How does a binder grip a surface made largely of loops? The target, a c-type cytochrome from Pseudomonadota, presents a short helical stretch beside loops rich in valine and proline. These offer small nonpolar surfaces mixed with polar side chains and exposed backbone, so a partner has to cover the hydrocarbon without stranding groups that need hydrogen bonds.

Target sequence: MKPLLTSLLLAAAMLAGQAHASAELAQKNNCLACHSVDKKVVGPAFKDIAAKYKGQNVQAKLEEKVKKGGSGSFGPVPMPPNPQVSDADLKTLVKWILSQ

Starting 84-residue minibinder: PSMIEQILMMMDAFIRNREEVDDELVRIYRRHRRRDHDDERRSLQDLYRDLDRLQREVAQSDDLRLRQFIQMLKQYIRLMLAAQ

Predicted starting complex, target first:
Amino acid sequence: MKPLLTSLLLAAAMLAGQAHASAELAQKNNCLACHSVDKKVVGPAFKDIAAKYKGQNVQAKLEEKVKKGGSGSFGPVPMPPNPQVSDADLKTLVKWILSQ
Amino acid sequence: PSMIEQILMMMDAFIRNREEVDDELVRIYRRHRRRDHDDERRSLQDLYRDLDRLQREVAQSDDLRLRQFIQMLKQYIRLMLAAQ
Repeated sequence: MKPLLTSLLLAAAMLAGQAHASAELAQKNNCLACHSVDKKVVGPAFKDIAAKYKGQNVQAKLEEKVKKGGSGSFGPVPMPPNPQVSDADLKTLVKWILSQ
Repeated sequence: PSMIEQILMMMDAFIRNREEVDDELVRIYRRHRRRDHDDERRSLQDLYRDLDRLQREVAQSDDLRLRQFIQMLKQYIRLMLAAQ
């Protein structure tokens, strides 16, 4: 009983930490300078991105877009390239964005 | 759009989508929008200098989004200048 209860509490804390870490990762990598979850800033809200691609397999496409930048998908204002973001962080960020 | 025009489009979008906007950011945007950009390298360098000054002025501001936006613009300008 006690070891199982301890394990359940640890797992719940790790899951909450992962969700919080993904938002923190967006902040750390300056994504929130131009984006927010629910409002347009410079670029589209993350919820609008997720809605646009619902049911589509665009993970790799969006990772490339974040890394290299570009425009056109949501209008003419460009997203700058982000060459400093690691491939692992790109995967985590895009997965999190698409879940919004 | 040219490199300087891309930066100005981003600044315009940032300014238009905020209820309260830093006055110096708006002044920088308006000054560079009104300029003749015949020498794009010079225009990017001048804008970088203005943004660098603004970054120092707002370094202690609670407006994290503004601080990160300025940092991102400076980084993008550096990449543009390096690509020339």

The binder faces the site with helices 1 and 4. Each step alters the best design so far, called the reference, and is compared with it. All structures and outcomes here come from a computational model and remain unverified by experiment.

## Step 1: position 13

What does Ala13→Gly do in binder helix 1?

Prediction: Computed binding goes down. The alanine methyl rests against target Val42, whereas glycine only grazes Val41 and Val42, and binder Met10 loses touch with target Pro78. Glycine probably costs both nonpolar contact and helix stability. Ala13 stays.

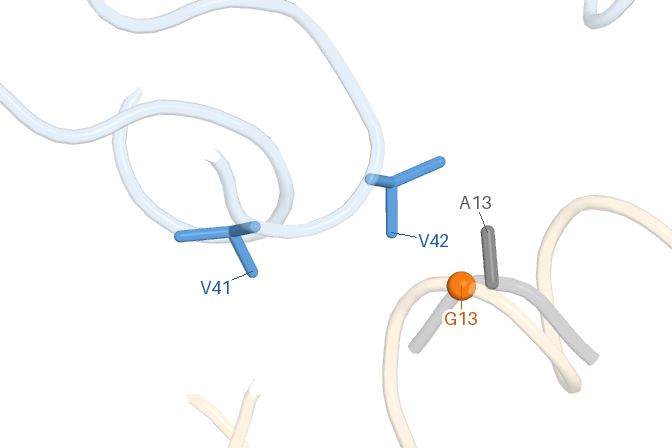
Ala13→Gly beside target Val41 and Val42, with the old side chain gray, the new one orange and target residues blue. Dashes in these pictures mark polar contacts in a single prediction; the discussion ignores those that don't recur across predictions.

## Step 2: position 66

How does Leu66→Gly, in helix 4, fare?

Prediction: Computed binding is essentially unchanged. Neither residue makes a lasting contact with the target, which may explain why so drastic a truncation matters so little. The reference keeps Leu66.

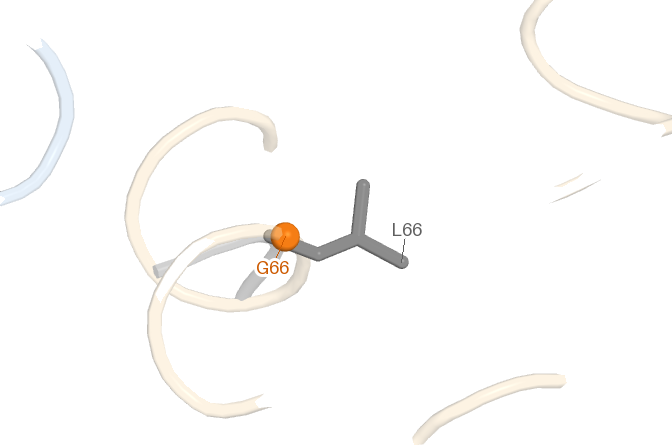
Leu66→Gly, with no target residue near enough to be drawn.

## Step 3: positions 75 and 76

What follows from Gln75→Arg + Tyr76→Phe in helix 4?

Prediction: The pair is predicted to boost binding. Gln75 has no stable contact, but the longer arginine hydrogen-bonds to target Asn82 and the Pro81 backbone and lies against Gln84. Phenylalanine covers target Pro80 and Pro81 as tyrosine does, without the hydroxyl. Either substitution could be responsible, and both enter the reference.

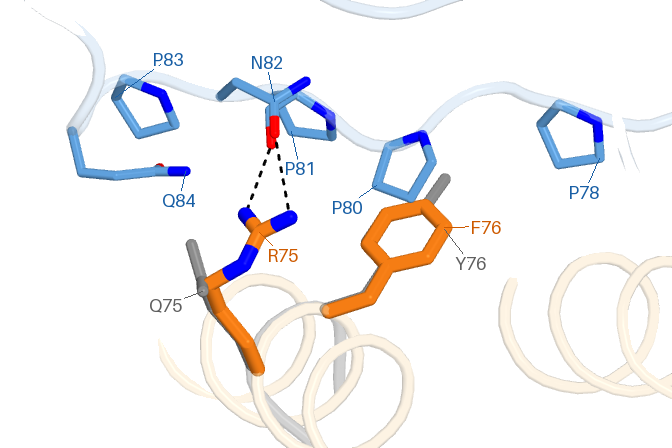
Gln75→Arg + Tyr76→Phe near target Pro80, Pro81, Asn82 and Gln84.

## Step 4: positions 69 and 79

What is the effect of Phe69→Trp + Leu79→Phe, both in helix 4?

Prediction: This design comes out far behind in the prediction. Tryptophan keeps target Val42 but trades Cys34 for Ala33, while Phe79 meets Pro81, which leucine only brushes. Binder Arg75 loses its hydrogen bonds, and binder Gln68 leaves target Ala33. The added bulk may disturb how the helix sits, though neither substitution can be blamed alone. Both are dropped.

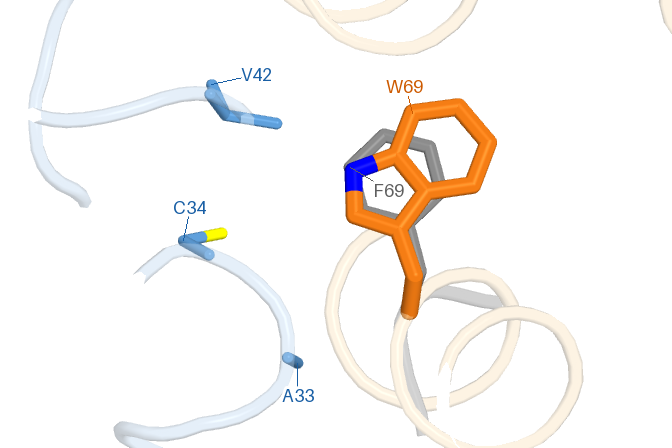
Phe69→Trp beside target Ala33, Cys34 and Val42.

## Step 5: position 14

How does Phe14→Tyr, in helix 1, affect the design?

Prediction: Computed binding goes up. The ring stays against target Val42 but no longer meets Val41 in this model, and binder Gln68 loses its contact with target Ala33. No hydrogen bond to the target appears for the new hydroxyl, so the contacts do not explain the gain. Tyr14 joins the reference.

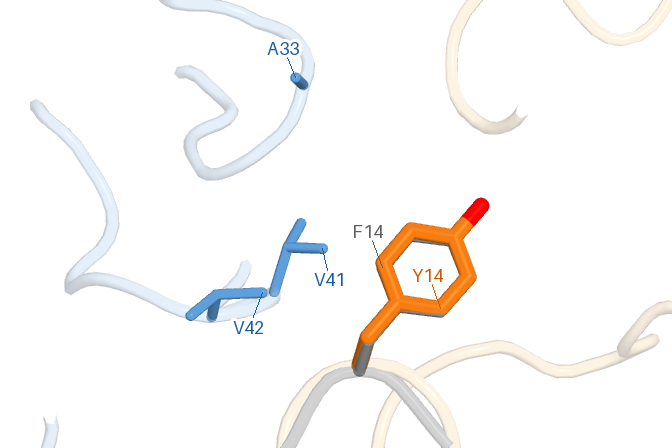
Phe14→Tyr near target Ala33, Val41 and Val42.

## Step 6: position 68

What happens with Gln68→Met in helix 4?

Prediction: The substitution is predicted to diminish binding. Glutamine hydrogen-bonds to target Asn30 and to both the side chain and backbone of Gln27. Methionine, similar in size but lacking an amide, settles against Leu32 and Ala33 instead. That nonpolar contact apparently cannot repay the lost hydrogen bonds, and Gln68 stays.

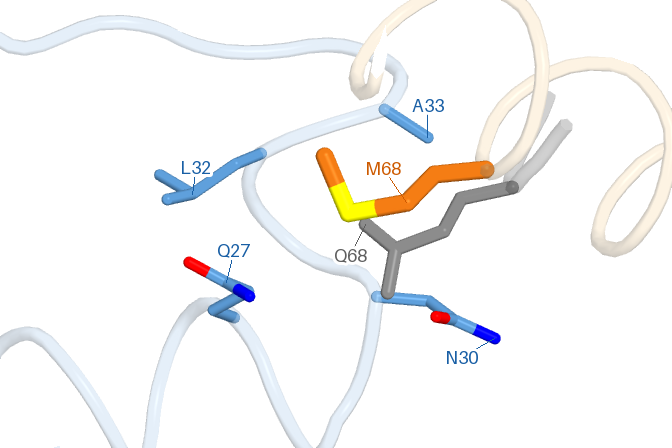
Gln68→Met among target Gln27, Asn30, Leu32 and Ala33.

## Step 7: positions 75 and 76

Where does Arg75→Gln + Phe76→Gln leave the design?

Prediction: Computed binding falls sharply. Arg75, which in the current reference only leans on target Gln84, gives way to a residue with no lasting contact. Gln76 keeps target Pro80 but not Pro81. Contacts also shift along helix 1, and binder Leu64 leaves target Gln27. Weaker coverage of the proline loop is a plausible cause, and the reference stands.

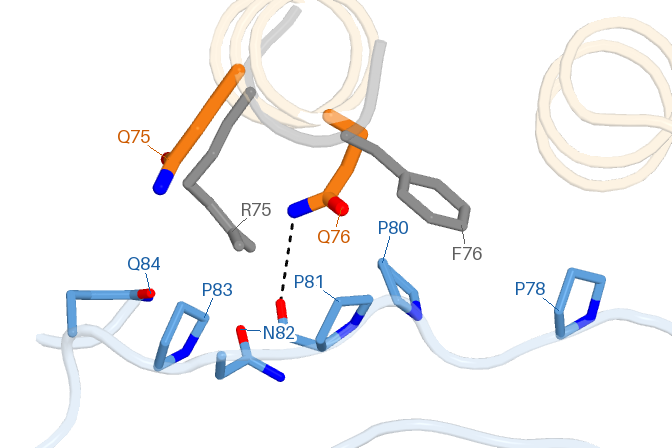
Arg75→Gln + Phe76→Gln facing target Pro80, Pro81 and Gln84.

## Step 8: position 10

What does Met10→Ile do in helix 1?

Prediction: The design comes out level in the prediction. Flexible methionine spans target Val42, Val77, Pro78 and Pro80, while the shorter isoleucine reaches only the prolines. Binder Phe69 also loses target Val42, but binder Ala13 gains Val77 and binder Gln71 hydrogen-bonds to Asn30. These shifts may offset one another. Met10 is retained.

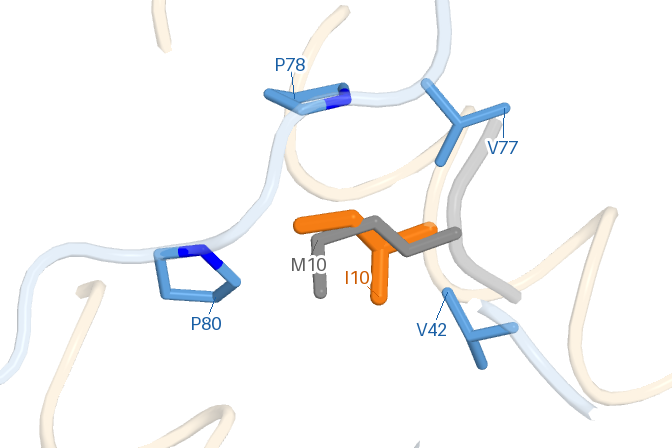
Met10→Ile near target Val42, Val77, Pro78 and Pro80.

## Step 9: position 72

How does Met72→Val, in helix 4, compare?

Prediction: Valine comes out ahead in the prediction. Methionine touches target Pro80, whereas valine sits against Asn30, and binder Met9 loses target Val77. A compact side chain may fit more easily between the helix and the target, although the contacts alone do not show why. Val72 is carried forward.

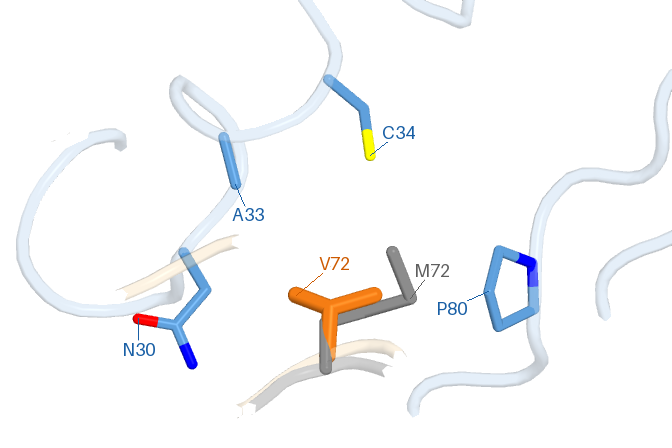
Met72→Val near target Asn30, Ala33, Cys34 and Pro80.

## Step 10: positions 9 and 76

What comes of Met9→Leu + Phe76→Val, one in each contacting helix?

Prediction: Computed binding goes down. Residue 9 moves from target Pro76 to Pro78, Val76 reaches target Pro80 but not Pro81, and binder Leu64 loses target Gln27. Valine may be too short to replace the ring, but the leucine could also contribute. Neither is kept.

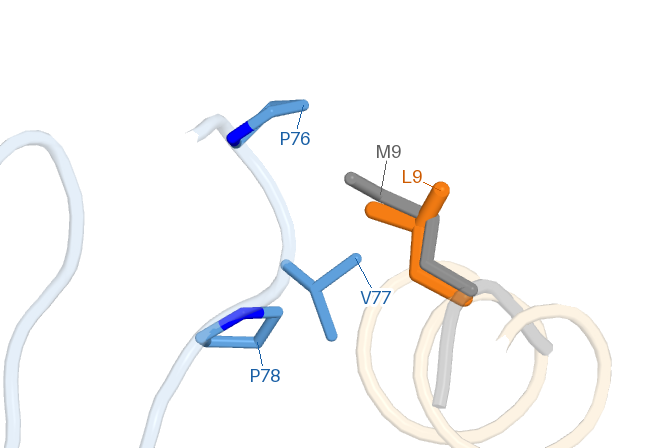
Met9→Leu beside target Pro76, Val77 and Pro78.

## Step 11: positions 64 and 69

What does Leu64→Lys + Phe69→Met do to helix 4?

Prediction: The pair is predicted to diminish binding. Lysine touches target Gln27 as leucine does, and methionine keeps Cys34 and Val42 while adding Ala33. With no contact lost, the cause is unclear; a flexible chain may fill the space less well than a rigid ring, or the new charge may be unwelcome. The reference is unchanged.

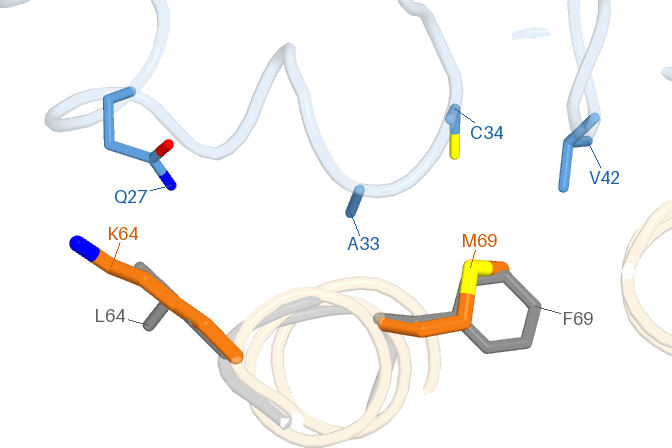
Leu64→Lys + Phe69→Met near target Gln27, Ala33, Cys34 and Val42.

## Step 12: positions 64 and 69

How does Leu64→Ser + Phe69→Tyr fare?

Prediction: A large drop in computed binding follows. Serine scarcely reaches target Gln27, and binder Gln68 loses its hydrogen bond to that side chain. Tyrosine keeps target Cys34 and Val42 and adds Ala33, but its hydroxyl finds no partner on the target. Lost support at Gln27 or a stranded hydroxyl could each be costly. Leu64 and Phe69 remain.

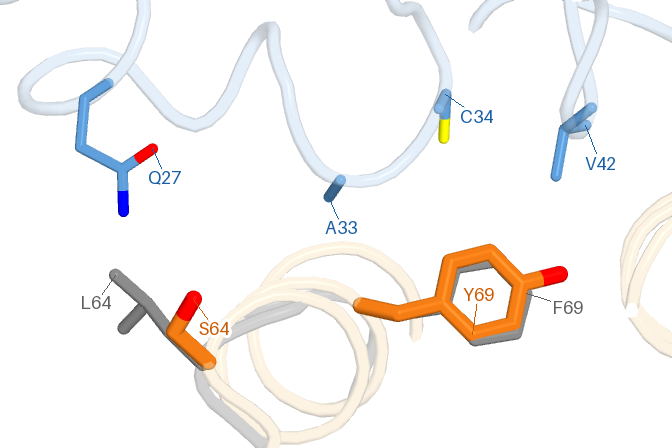
Leu64→Ser + Phe69→Tyr near target Gln27, Ala33, Cys34 and Val42.

## Step 13: positions 6 and 65

What follows from Gln6→Met in helix 1 together with Arg65→Tyr in helix 4?

Prediction: Computed binding holds about steady. Residue 6 touches target Pro78 either way. Arg65 hydrogen-bonds to the backbone of target Leu32 and His35 and lies along Leu32, Ala33 and Val41, while tyrosine merely touches Leu32. However, binder Arg18 now bonds to the backbone of target Leu32 and Ala33, perhaps standing in for the missing arginine. The pair is not adopted.

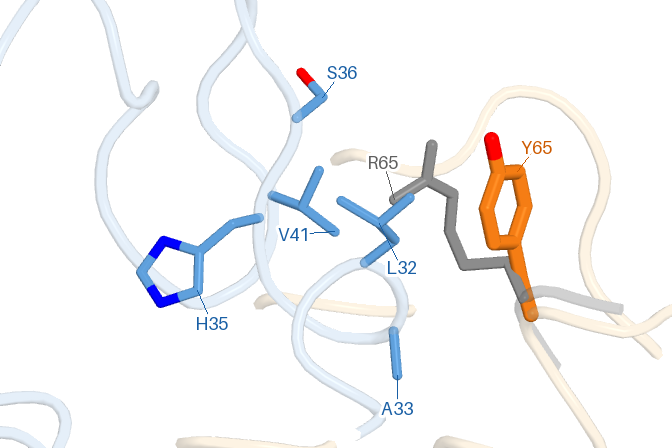
Arg65→Tyr beside target Leu32, Ala33, His35 and Val41.

## Step 14: positions 14 and 76

What is the effect of Tyr14→Trp + Phe76→Ile?

Prediction: The design falls far behind in the prediction. Tryptophan contacts target Val41 and Val42, as Tyr14 does in the current reference, while isoleucine keeps Pro80 and gives up Pro81. Binder Arg65 loses target Ala33 and its bond to the His35 backbone, and binder Met10 loses Pro78. Crowding by tryptophan may compound the loss of the ring at 76. Both are discarded.

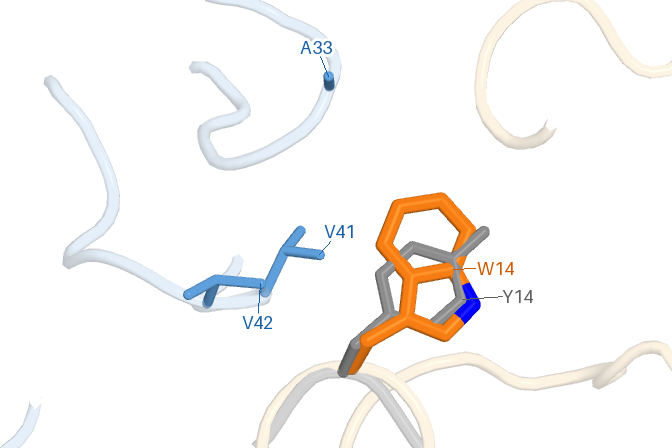
Tyr14→Trp near target Ala33, Val41 and Val42.

## Step 15: position 76

What does Phe76→Gln do on its own?

Prediction: Computed binding goes down. Glutamine touches target Pro80 but misses Pro81, and target Pro78 passes from binder Met10 to Met9. This step isolates position 76 and suggests that an aromatic face, a common partner for proline rings, suits this loop better than a polar amide. Phe76 stays.

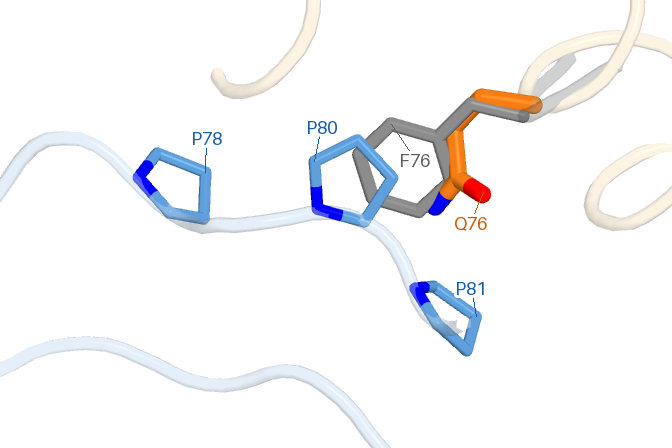
Phe76→Gln facing target Pro78, Pro80 and Pro81.

## Step 16: position 79

How does Leu79→Gln, in helix 4, affect the design?

Prediction: There is little change in computed binding. Leucine only skims target Pro81 and Pro83, whereas glutamine rests on Pro81 and hydrogen-bonds to its backbone. At the edge of the interface, such a bond may do little more than replace one to water. The reference keeps Leu79.

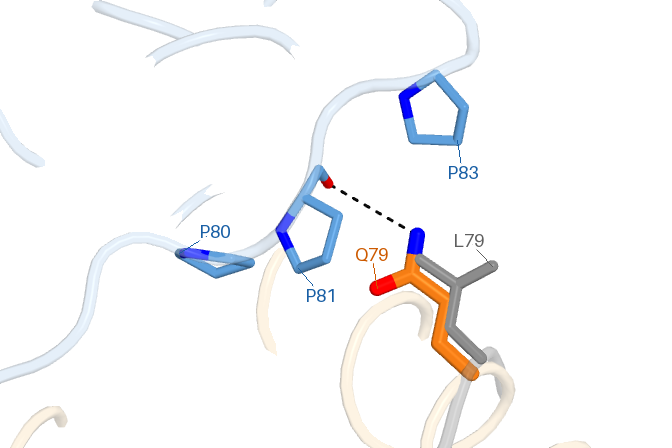
Leu79→Gln near target Pro80, Pro81 and Pro83.

## Step 17: positions 75 and 76

What happens with Arg75→Lys + Phe76→Met?

Prediction: The pair comes out behind in the prediction. Lysine preserves the charge and hydrogen-bonds to target Gln84, which arginine only touches. Methionine contacts target Pro78 and Pro80 but leaves Pro81. This fits a preference for a ring at 76, although lysine's share is unknown. Neither substitution is carried forward.

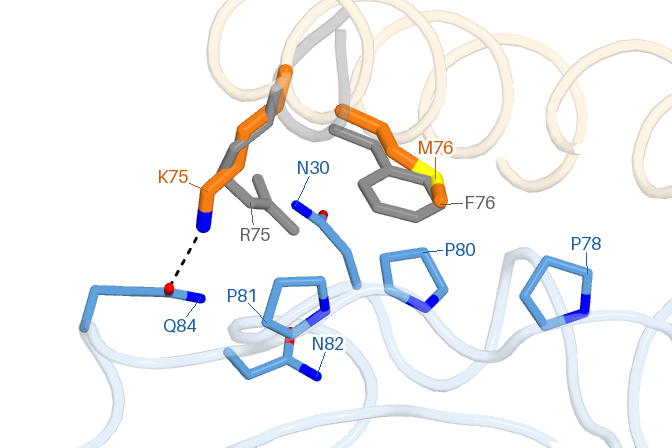
Arg75→Lys + Phe76→Met near target Pro78, Pro80, Pro81 and Gln84.

## The resulting design

The best design carries Phe14→Tyr + Met72→Val + Gln75→Arg + Tyr76→Phe. It comes out far ahead of the start in the prediction, and its interface is modelled with confidence.

Final sequence: PSMIEQILMMMDAYIRNREEVDDELVRIYRRHRRRDHDDERRSLQDLYRDLDRLQREVAQSDDLRLRQFIQVLKRFIRLMLAAQ

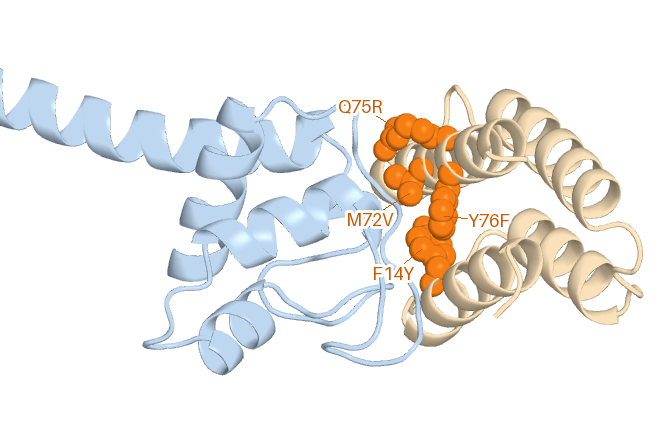
The final complex, with the target pale blue, the binder pale orange and side chains that differ from the start shown as orange spheres.

## What this target wants

The predictions favor a nonpolar centre with well-placed polar groups around it. On binder helix 1, they favor alanine over glycine at 13 and tyrosine over phenylalanine at 14, facing the target's Val41–Val42 loop. Position 10 accepts methionine or isoleucine against target Pro78 and Pro80. Binder Asn17 hydrogen-bonds to the target Val41 backbone, though it is never varied.

On helix 4, they favor the Gln68 amide for target Gln27 and Asn30, a compact valine at 72, and an aromatic ring at 76 spanning target Pro80 and Pro81. Binder Arg65 supplies hydrogen bonds to the target backbone, a role Arg18 may be able to take over. Leu64, Phe69 over target Cys34 and Val42, and Arg75 near target Gln84 all look worth keeping, though they are only changed in pairs.

The predictions argue against glycine at 13, methionine at 68 and glutamine at 76. Less directly, they warn against aliphatic residues at 76 and tryptophan at 14 or 69. An added hydrogen bond at the rim, as at position 79, brings no clear predicted gain.